# Side-chain swaps in a minibinder against a Tox-PL-2 domain-containing protein

The target is a Tox-PL-2 domain-containing protein from Cyanophyceae, or possibly a single domain of it.

Target sequence: MKYLTLKQKQYLAEIANSYANLQCVQCAVAIKNYLQLVGIQGKLITINTQADLDYRNCFLYDDSIGGDAISETGYHEGVMVIIDGIEIVFDNHHPQGVAKVEWLANFQFFGKIHLGQELIVIEENF

Starting binder sequence: NSPEFRRFEASLDIALAAYLADPTRTPDQFYEVVRDQIRALAPAWSEFELRKYIRMLYDYARLIARLR

Computed backbone of the complex, before any changes:
């Protein structure tokens, strides 16, 4: 199993920093493509608030950054890589990475706060 | 027709009226304008629940105003 070097982490951060709010899919694809090019395995993680079942769930927020919604459809993506034995996620808002458990815990949406709902989380190896 | 949905509709009407009155308000300023009216519709909510709900209403009011 190959591990990220310091320079590769720096390049991932440059990739993530090039994507604005609401560009999570483009960011995740770019990071995944780079990791595949350099032979590092990871997971594409998609999260979903099920806004198609309750449109009040369409705005997704990330408490680690606050402010504007990071999704207007209830859908978001990030890329997980193991670094020093820890599951670290990179997305367009976390170019330096964040622990997966913190990344998931920081998401907020109407159904989570007011109706006791949870995110749908799907992980795909690559 | 759930009570939750009726509260949401009433809250959204309040939010849209407040947003159209001054669309340049920051989310914090918007919160201060609508807080008491929304709290009256959901008196049992914590401050955390109220703030998150009102931020969502701000985003909906912005969206609806753009679709006019």
């Amino acid at each position: 199993m190959k591990y990220l070097t310091l320079k590769q982490k720096q390049y991932l951060a440059e990739i993530a920093n090039s994507y604005a709010n609401l560009q999570c899919v483009q960011c995740a694809v770019a990071i995944k493509n780079y990791l595949q090019l350099v032979g590092i395995q990871g997971k594409l993680i998609t999260i979903n608030t099920q806004a198609d079942l309750d449109y009040r769930n369409c705005f997704l927020y990330d408490d680690s950054i606050g402010g504007d919604a990071i999704s207007e459809t209830g859908y978001h993506e990030g890329v997980m890589v193991i670094i020093d034995g820890i599951e670290i996620v990179f997305d367009n808002h976390h170019p330096q990475g964040v622990a997966k458990v913190e990344w998931l815990a920081n998401f907020q949406f109407f159904g989570k706060i007011h109706l006791g709902q949870e995110l749908i989380v799907i992980e795909e190896n690559f | 027709n759930s009570p939750e949905f009726r509260r949401f509709e009433a809250s959204l009407d309040i939010a849209l009226a407040a947003y159209l009155a001054d669309p340049t308000r920051t989310p914090d300023q918007f919160y201060e304008v609508v807080r008491d009216q929304i709290r009256a519709l959901a008196p049992a909510w914590s401050e955390f629940e109220l703030r998150k709900y009102i931020r969502m209403l701000y985003d909906y009011a912005r969206l609806i105003a753009r679709l006019r």

All structures and binding effects described here are computed predictions, not measurements.

## Variant 1: W45Q

Does W45Q reduce the starting binder's predicted affinity for the target?

Prediction: Yes, it reduces it. W45 sits in a binder loop and rests against the target's H114. With glutamine there, the binder cannot be placed reliably, so the new contacts are unknown. Losing the broad indole ring is a plausible cause. The starting design remains the current lead.

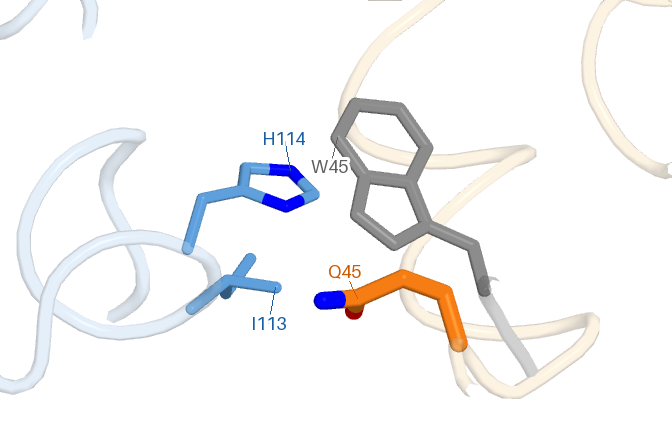
W45Q laid onto the earlier pose, with the old side chain gray, the new one orange, and target residues I113 and H114 blue. Dashes in these pictures mark polar contacts in a single prediction; the text follows the consensus of the predictions, so the two can differ.

## Variant 2: M56Q

Is modelled binding to the target enhanced by M56Q?

Prediction: No, it is diminished. M56, on the binder's third helix, lies against target F110, while the glutamine variant has no dependable docked position. Glutamine is similar in length to methionine, but its polar amide probably suits that aromatic surface less well. The swap is dropped.

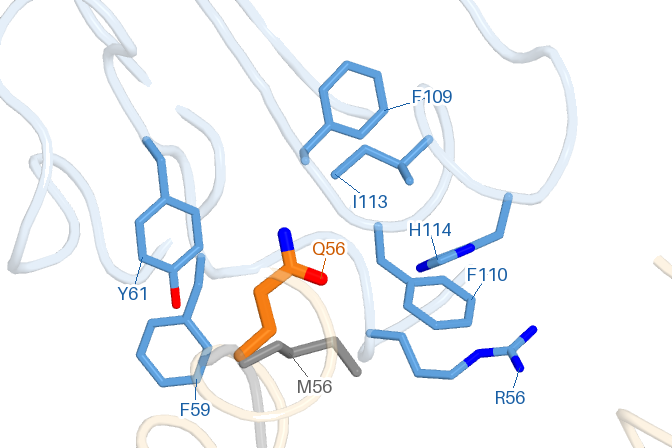
M56Q with target residues R56, F59, Y61, F109, F110, I113 and H114.

## Variant 3: W45F

Does W45F leave predicted binding intact?

Prediction: No, it impairs it. The loop residue that meets target H114 stays aromatic, yet the arrangement of the complex becomes uncertain. Since both glutamine and phenylalanine fall short, tryptophan's size or shape may matter more than aromatic character alone. W45 stays.

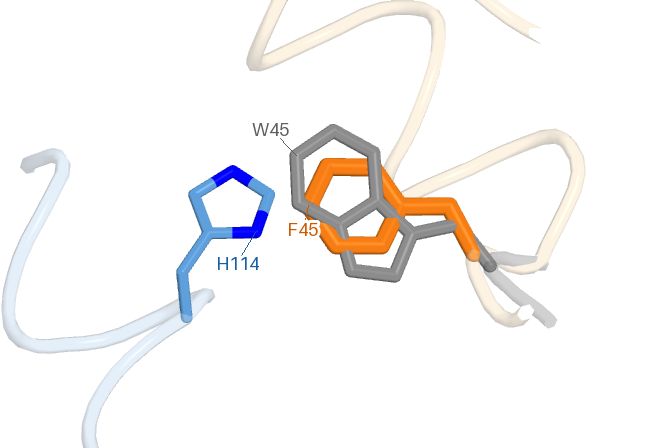
W45F laid onto the earlier pose, beside target H114.

## Variant 4: K52R

Is computed binding preserved, improved, or reduced following K52R?

Prediction: Greatly improved. On the binder's third helix, K52 forms a salt bridge with target D63 and touches target I113. Arginine keeps the bridge and leans on target Q108 instead.

The whole binder also shifts. Its E4 gains packing and a hydrogen bond with target H114, its F8 trades target Y55 for F110, and its W45 and E49 leave H114. Arginine's longer reach and flat charged group may favor this seating, so the benefit could be spread across the interface. This variant becomes the current lead.

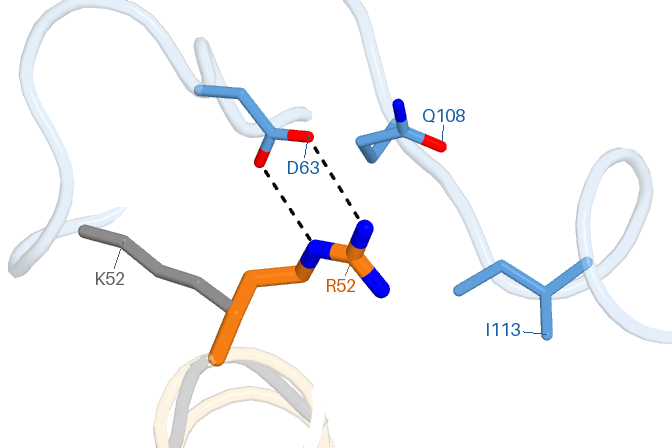
K52R with target D63, Q108 and I113, the old binder laid onto the new pose.

## Variant 5: I14F

Does I14F reduce the current lead's expected affinity?

Prediction: No, it leaves it about as it is. Neither isoleucine nor phenylalanine at this first-helix position keeps a consistent contact with the target. Elsewhere, binder L12 meets target F110 and binder F48 meets target G66, with no evident benefit. The swap is not carried forward.

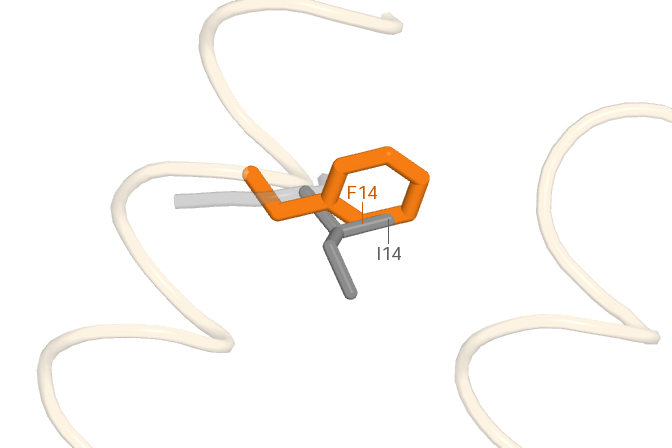
I14F, with no target residue near enough to be drawn.

## Variant 6: I64Y

Is predicted binding enhanced by the I64Y variant?

Prediction: No, it is sharply diminished. In the current lead, I64 sits late in the third helix, against target Y55. The tyrosine variant yields no trustworthy model of the complex. A larger, rigid ring may crowd this spot, though no contacts are available to confirm that. The lead is unchanged.

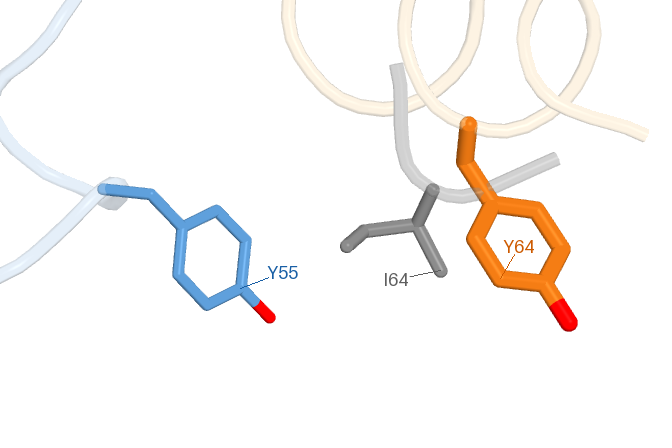
I64Y beside target Y55.

## Variant 7: F48Y

Does F48Y leave modelled binding intact?

Prediction: No, it weakens it. F48, on the binder's third helix, rests against target D63. Tyrosine keeps that contact and adds hydrogen bonds to both the side chain and backbone of D63, so the contacts do not explain the loss. One possibility is that the bonds fail to repay the cost of stripping water from these polar groups. F48 is retained.

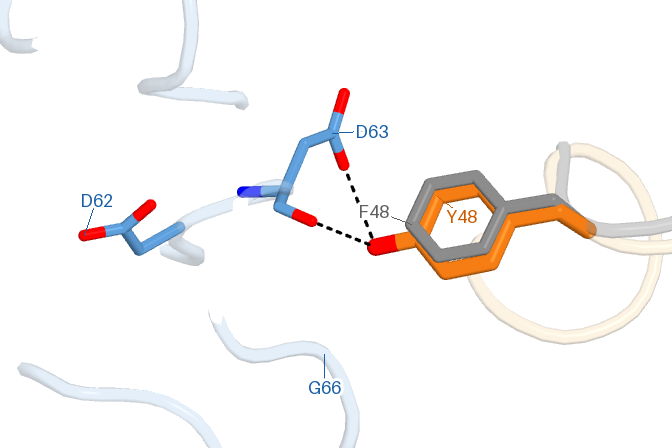
F48Y with target D62, D63 and G66.

## Variant 8: D59Y

Is predicted binding preserved, improved, or reduced following D59Y?

Prediction: Greatly reduced. D59, on the binder's third helix, touches target F59 and hydrogen-bonds to target Y61. With tyrosine, no convincing binding geometry emerges. Although both partners are aromatic, the site appears to suit a short hydrogen-bond acceptor better than another ring. The lead keeps D59.

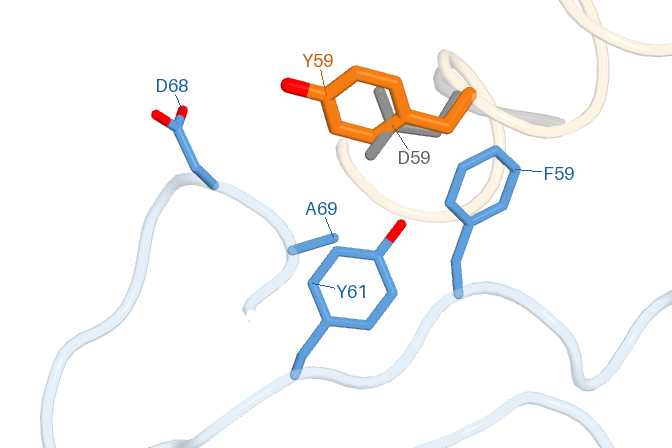
D59Y laid onto the earlier pose, with target F59, Y61, D68 and A69.

## Variant 9: F8Q

Does F8Q reduce the binder's computed affinity?

Prediction: Yes, by a large margin. From the binder's first helix, F8 contacts target R56, F110 and H114, spanning a loop and a helix of the target. The glutamine variant cannot be positioned with any certainty. A flexible amide is probably a poor substitute for the ring's broad nonpolar face. The swap is dropped.

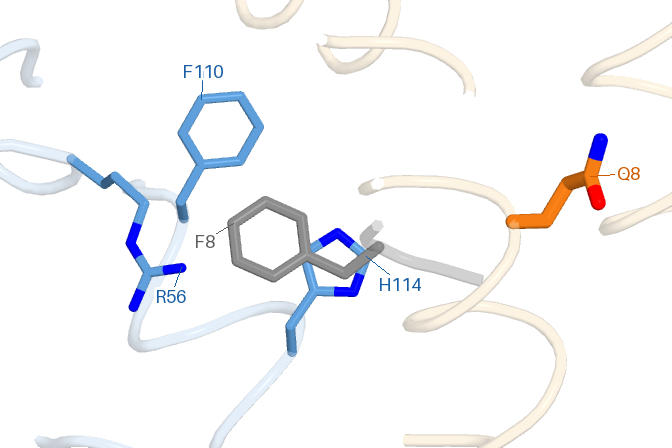
F8Q laid onto the earlier pose, with target R56, F110 and H114.

## Variant 10: M56Q

With R52 now in the binder, is predicted binding enhanced by M56Q?

Prediction: No, it is strongly diminished. In the current lead, M56 nestles among target Y61, F109, F110 and I113. Glutamine keeps Y61 and F110, loses the others, and hydrogen-bonds to target H114.

The binder shifts as well. Its F8, R52 and R55 gain contacts with target Y55, I113 and the G67 backbone, respectively, while its E4 and F8 part from H114. Glutamine has fared worse in both backgrounds, which suggests that this patch needs nonpolar packing more than an extra hydrogen bond. M56 stays.

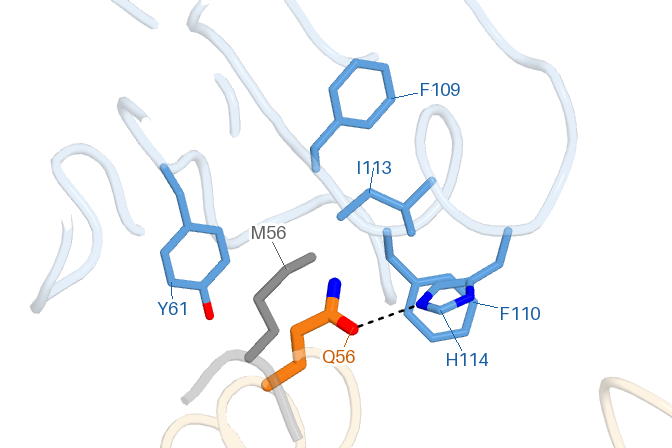
M56Q with target Y61, F109, F110, I113 and H114.

## Variant 11: I64A

Does I64A leave expected binding intact?

Prediction: Yes, and it improves it. Alanine only grazes target Y55, which isoleucine lay against. However, binder L67 now reaches Y55, and binder L12 meets target F110. Together with the tyrosine result, this suggests that less bulk at position 64 lets neighboring side chains settle onto the target. I64A joins K52R in the current lead.

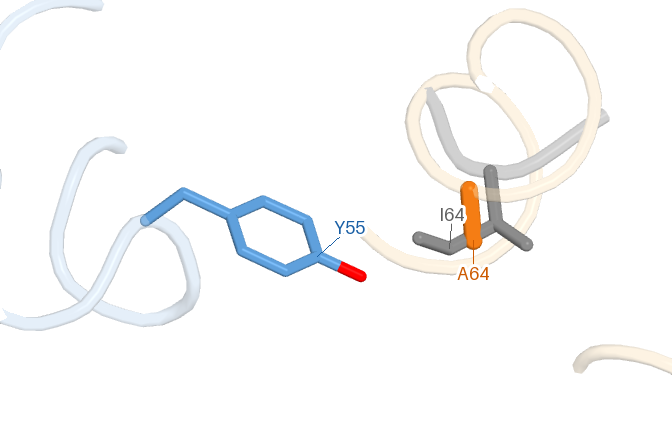
I64A beside target Y55.

## Variant 12: A42F

Is modelled binding preserved, improved, or reduced following A42F?

Prediction: Improved. A42, in a binder loop, makes no lasting contact with the target, whereas phenylalanine reaches target H114. The gain plausibly comes from setting a ring against a histidine that alanine was too short to touch. The current lead now carries A42F+K52R+I64A.

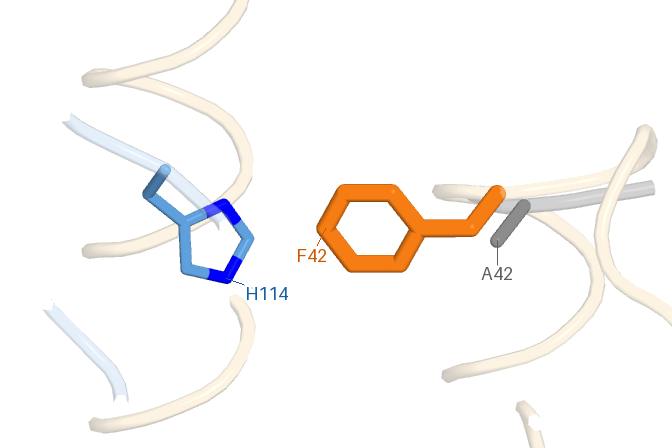
A42F beside target H114.

## Variant 13: L12F

Does L12F reduce the binder's predicted affinity?

Prediction: Yes, it reduces it greatly. L12, on the binder's first helix, touches target F110, but phenylalanine finds no stable partner. Binder F8, Y53 and M56 also lose target R56, F110 and F109, respectively. Binder Y60 gains a hydrogen bond to the target's R56 backbone and a contact with its F59, apparently too little to compensate. The bulkier ring probably disturbs the fit around F110. L12 is kept.

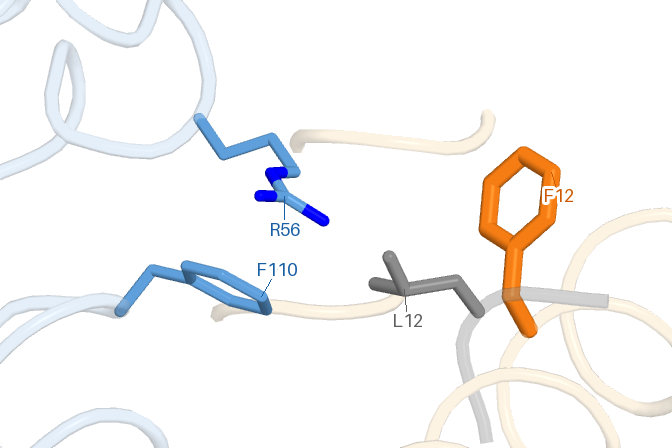
L12F with target R56 and F110.

## Variant 14: R52H

Is computed binding enhanced by the R52H variant?

Prediction: No, it is much diminished. Histidine replaces the salt bridge to target D63 with a hydrogen bond, and touches target Y61 instead of Q108. Binder W45, F48 and R55 lose their respective contacts with target I113, D63 and G67. Across lysine, arginine and the shorter, mostly neutral histidine, both charge and reach seem to count. R52 remains in the lead.

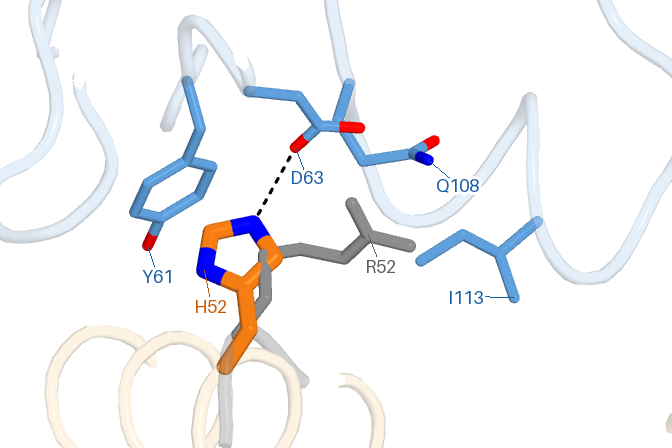
R52H with target Y61, D63, Q108 and I113.

## Variant 15: R55F

Does R55F leave predicted binding intact?

Prediction: No, it severely impairs it. R55, on the binder's third helix, lies along target G67 and D68 and forms a salt bridge with D68. With phenylalanine, the binder's placement is unresolved. An uncharged ring cannot supply that bridge, which likely accounts for much of the loss. The swap is set aside.

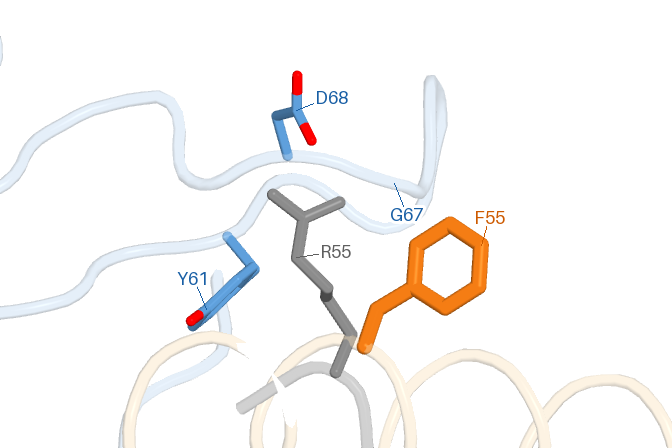
R55F with target Y61, G67 and D68.

## Variant 16: F8Q

With F42 and A64 now in the binder, is modelled binding preserved, improved, or reduced following F8Q?

Prediction: Greatly reduced again. Glutamine retains the contact with target H114 but gives up R56 and F110. Binder E4, F5 and Y53 also lose their packing against target H114, L115 and F110, respectively. The ring seems to support its neighbors' contacts as well as making its own. F8 stays.

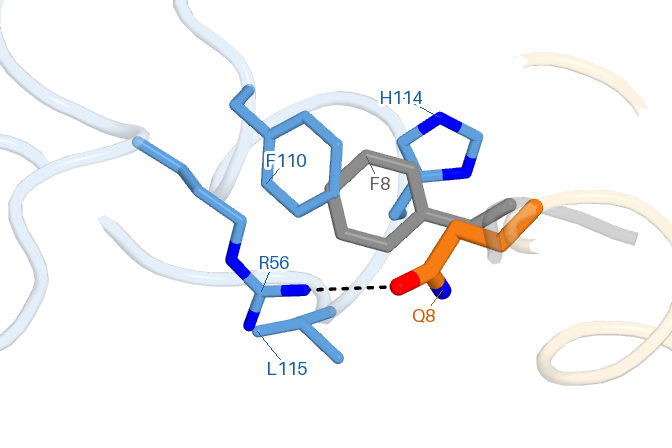
F8Q with target R56, F110, H114 and L115.

## Variant 17: R55Y

Does R55Y reduce the binder's expected affinity?

Prediction: Yes, it reduces it. Tyrosine merely brushes target Y61, giving up arginine's contacts with target G67 and D68, including the salt bridge. Binder L12 also loses target F110. The setback is smaller than with phenylalanine, but both results suggest that this acidic loop prefers a positive partner. The lead keeps R55.

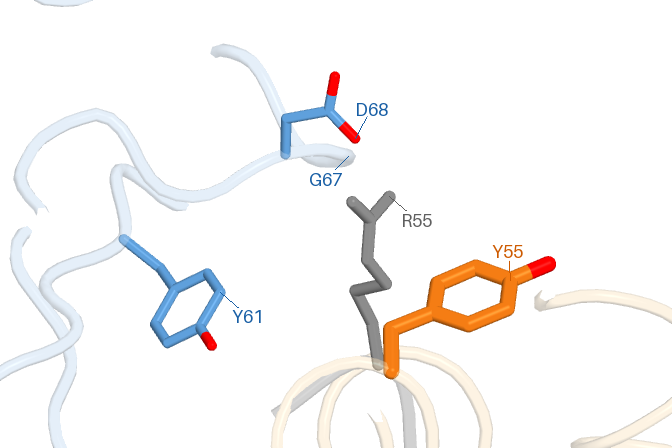
R55Y with target Y61, G67 and D68.

## A42F+K52R+I64A

The best design overall carries A42F+K52R+I64A. It is predicted to bind far better than the starting design, and its interface is modelled with confidence.

Final binder sequence: NSPEFRRFEASLDIALAAYLADPTRTPDQFYEVVRDQIRALFPAWSEFELRRYIRMLYDYARLAARLR

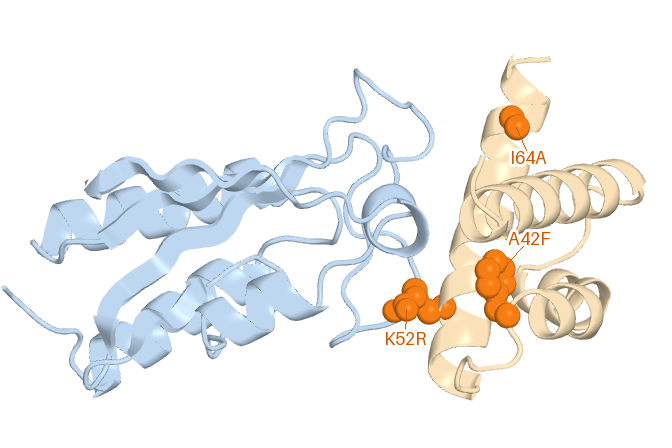
The whole final complex, with the target pale blue, the binder pale orange, and the side chains changed by A42F+K52R+I64A as orange spheres.

What does this target want from a binder?

The predictions favor well-fitted nonpolar side chains around the target's helical residues F110, I113 and H114. On the binder, that means phenylalanine at 8 and 42, leucine at 12, tryptophan at 45 and methionine at 56. Binder E4, F5, Y53, L57, Y60 and L63 also line the interface, although no swap tests them.

Against the target's loops, the predictions favor matched charge and modest bulk. Binder arginines at 52 and 55 pair with target D63 and D68, and the short binder D59 hydrogen-bonds to target Y61. Phenylalanine is preferred at binder position 48, and alanine at 64, where nearby L67 then meets target Y55.

The predictions argue against glutamine at binder positions 8, 45 and 56, a smaller ring at 45, and an added hydroxyl at 48. They also disfavor the rings tried at 12, 52, 55, 59 and 64. The one added ring that helps, at 42, reaches the target from a previously idle position without displacing an existing contact.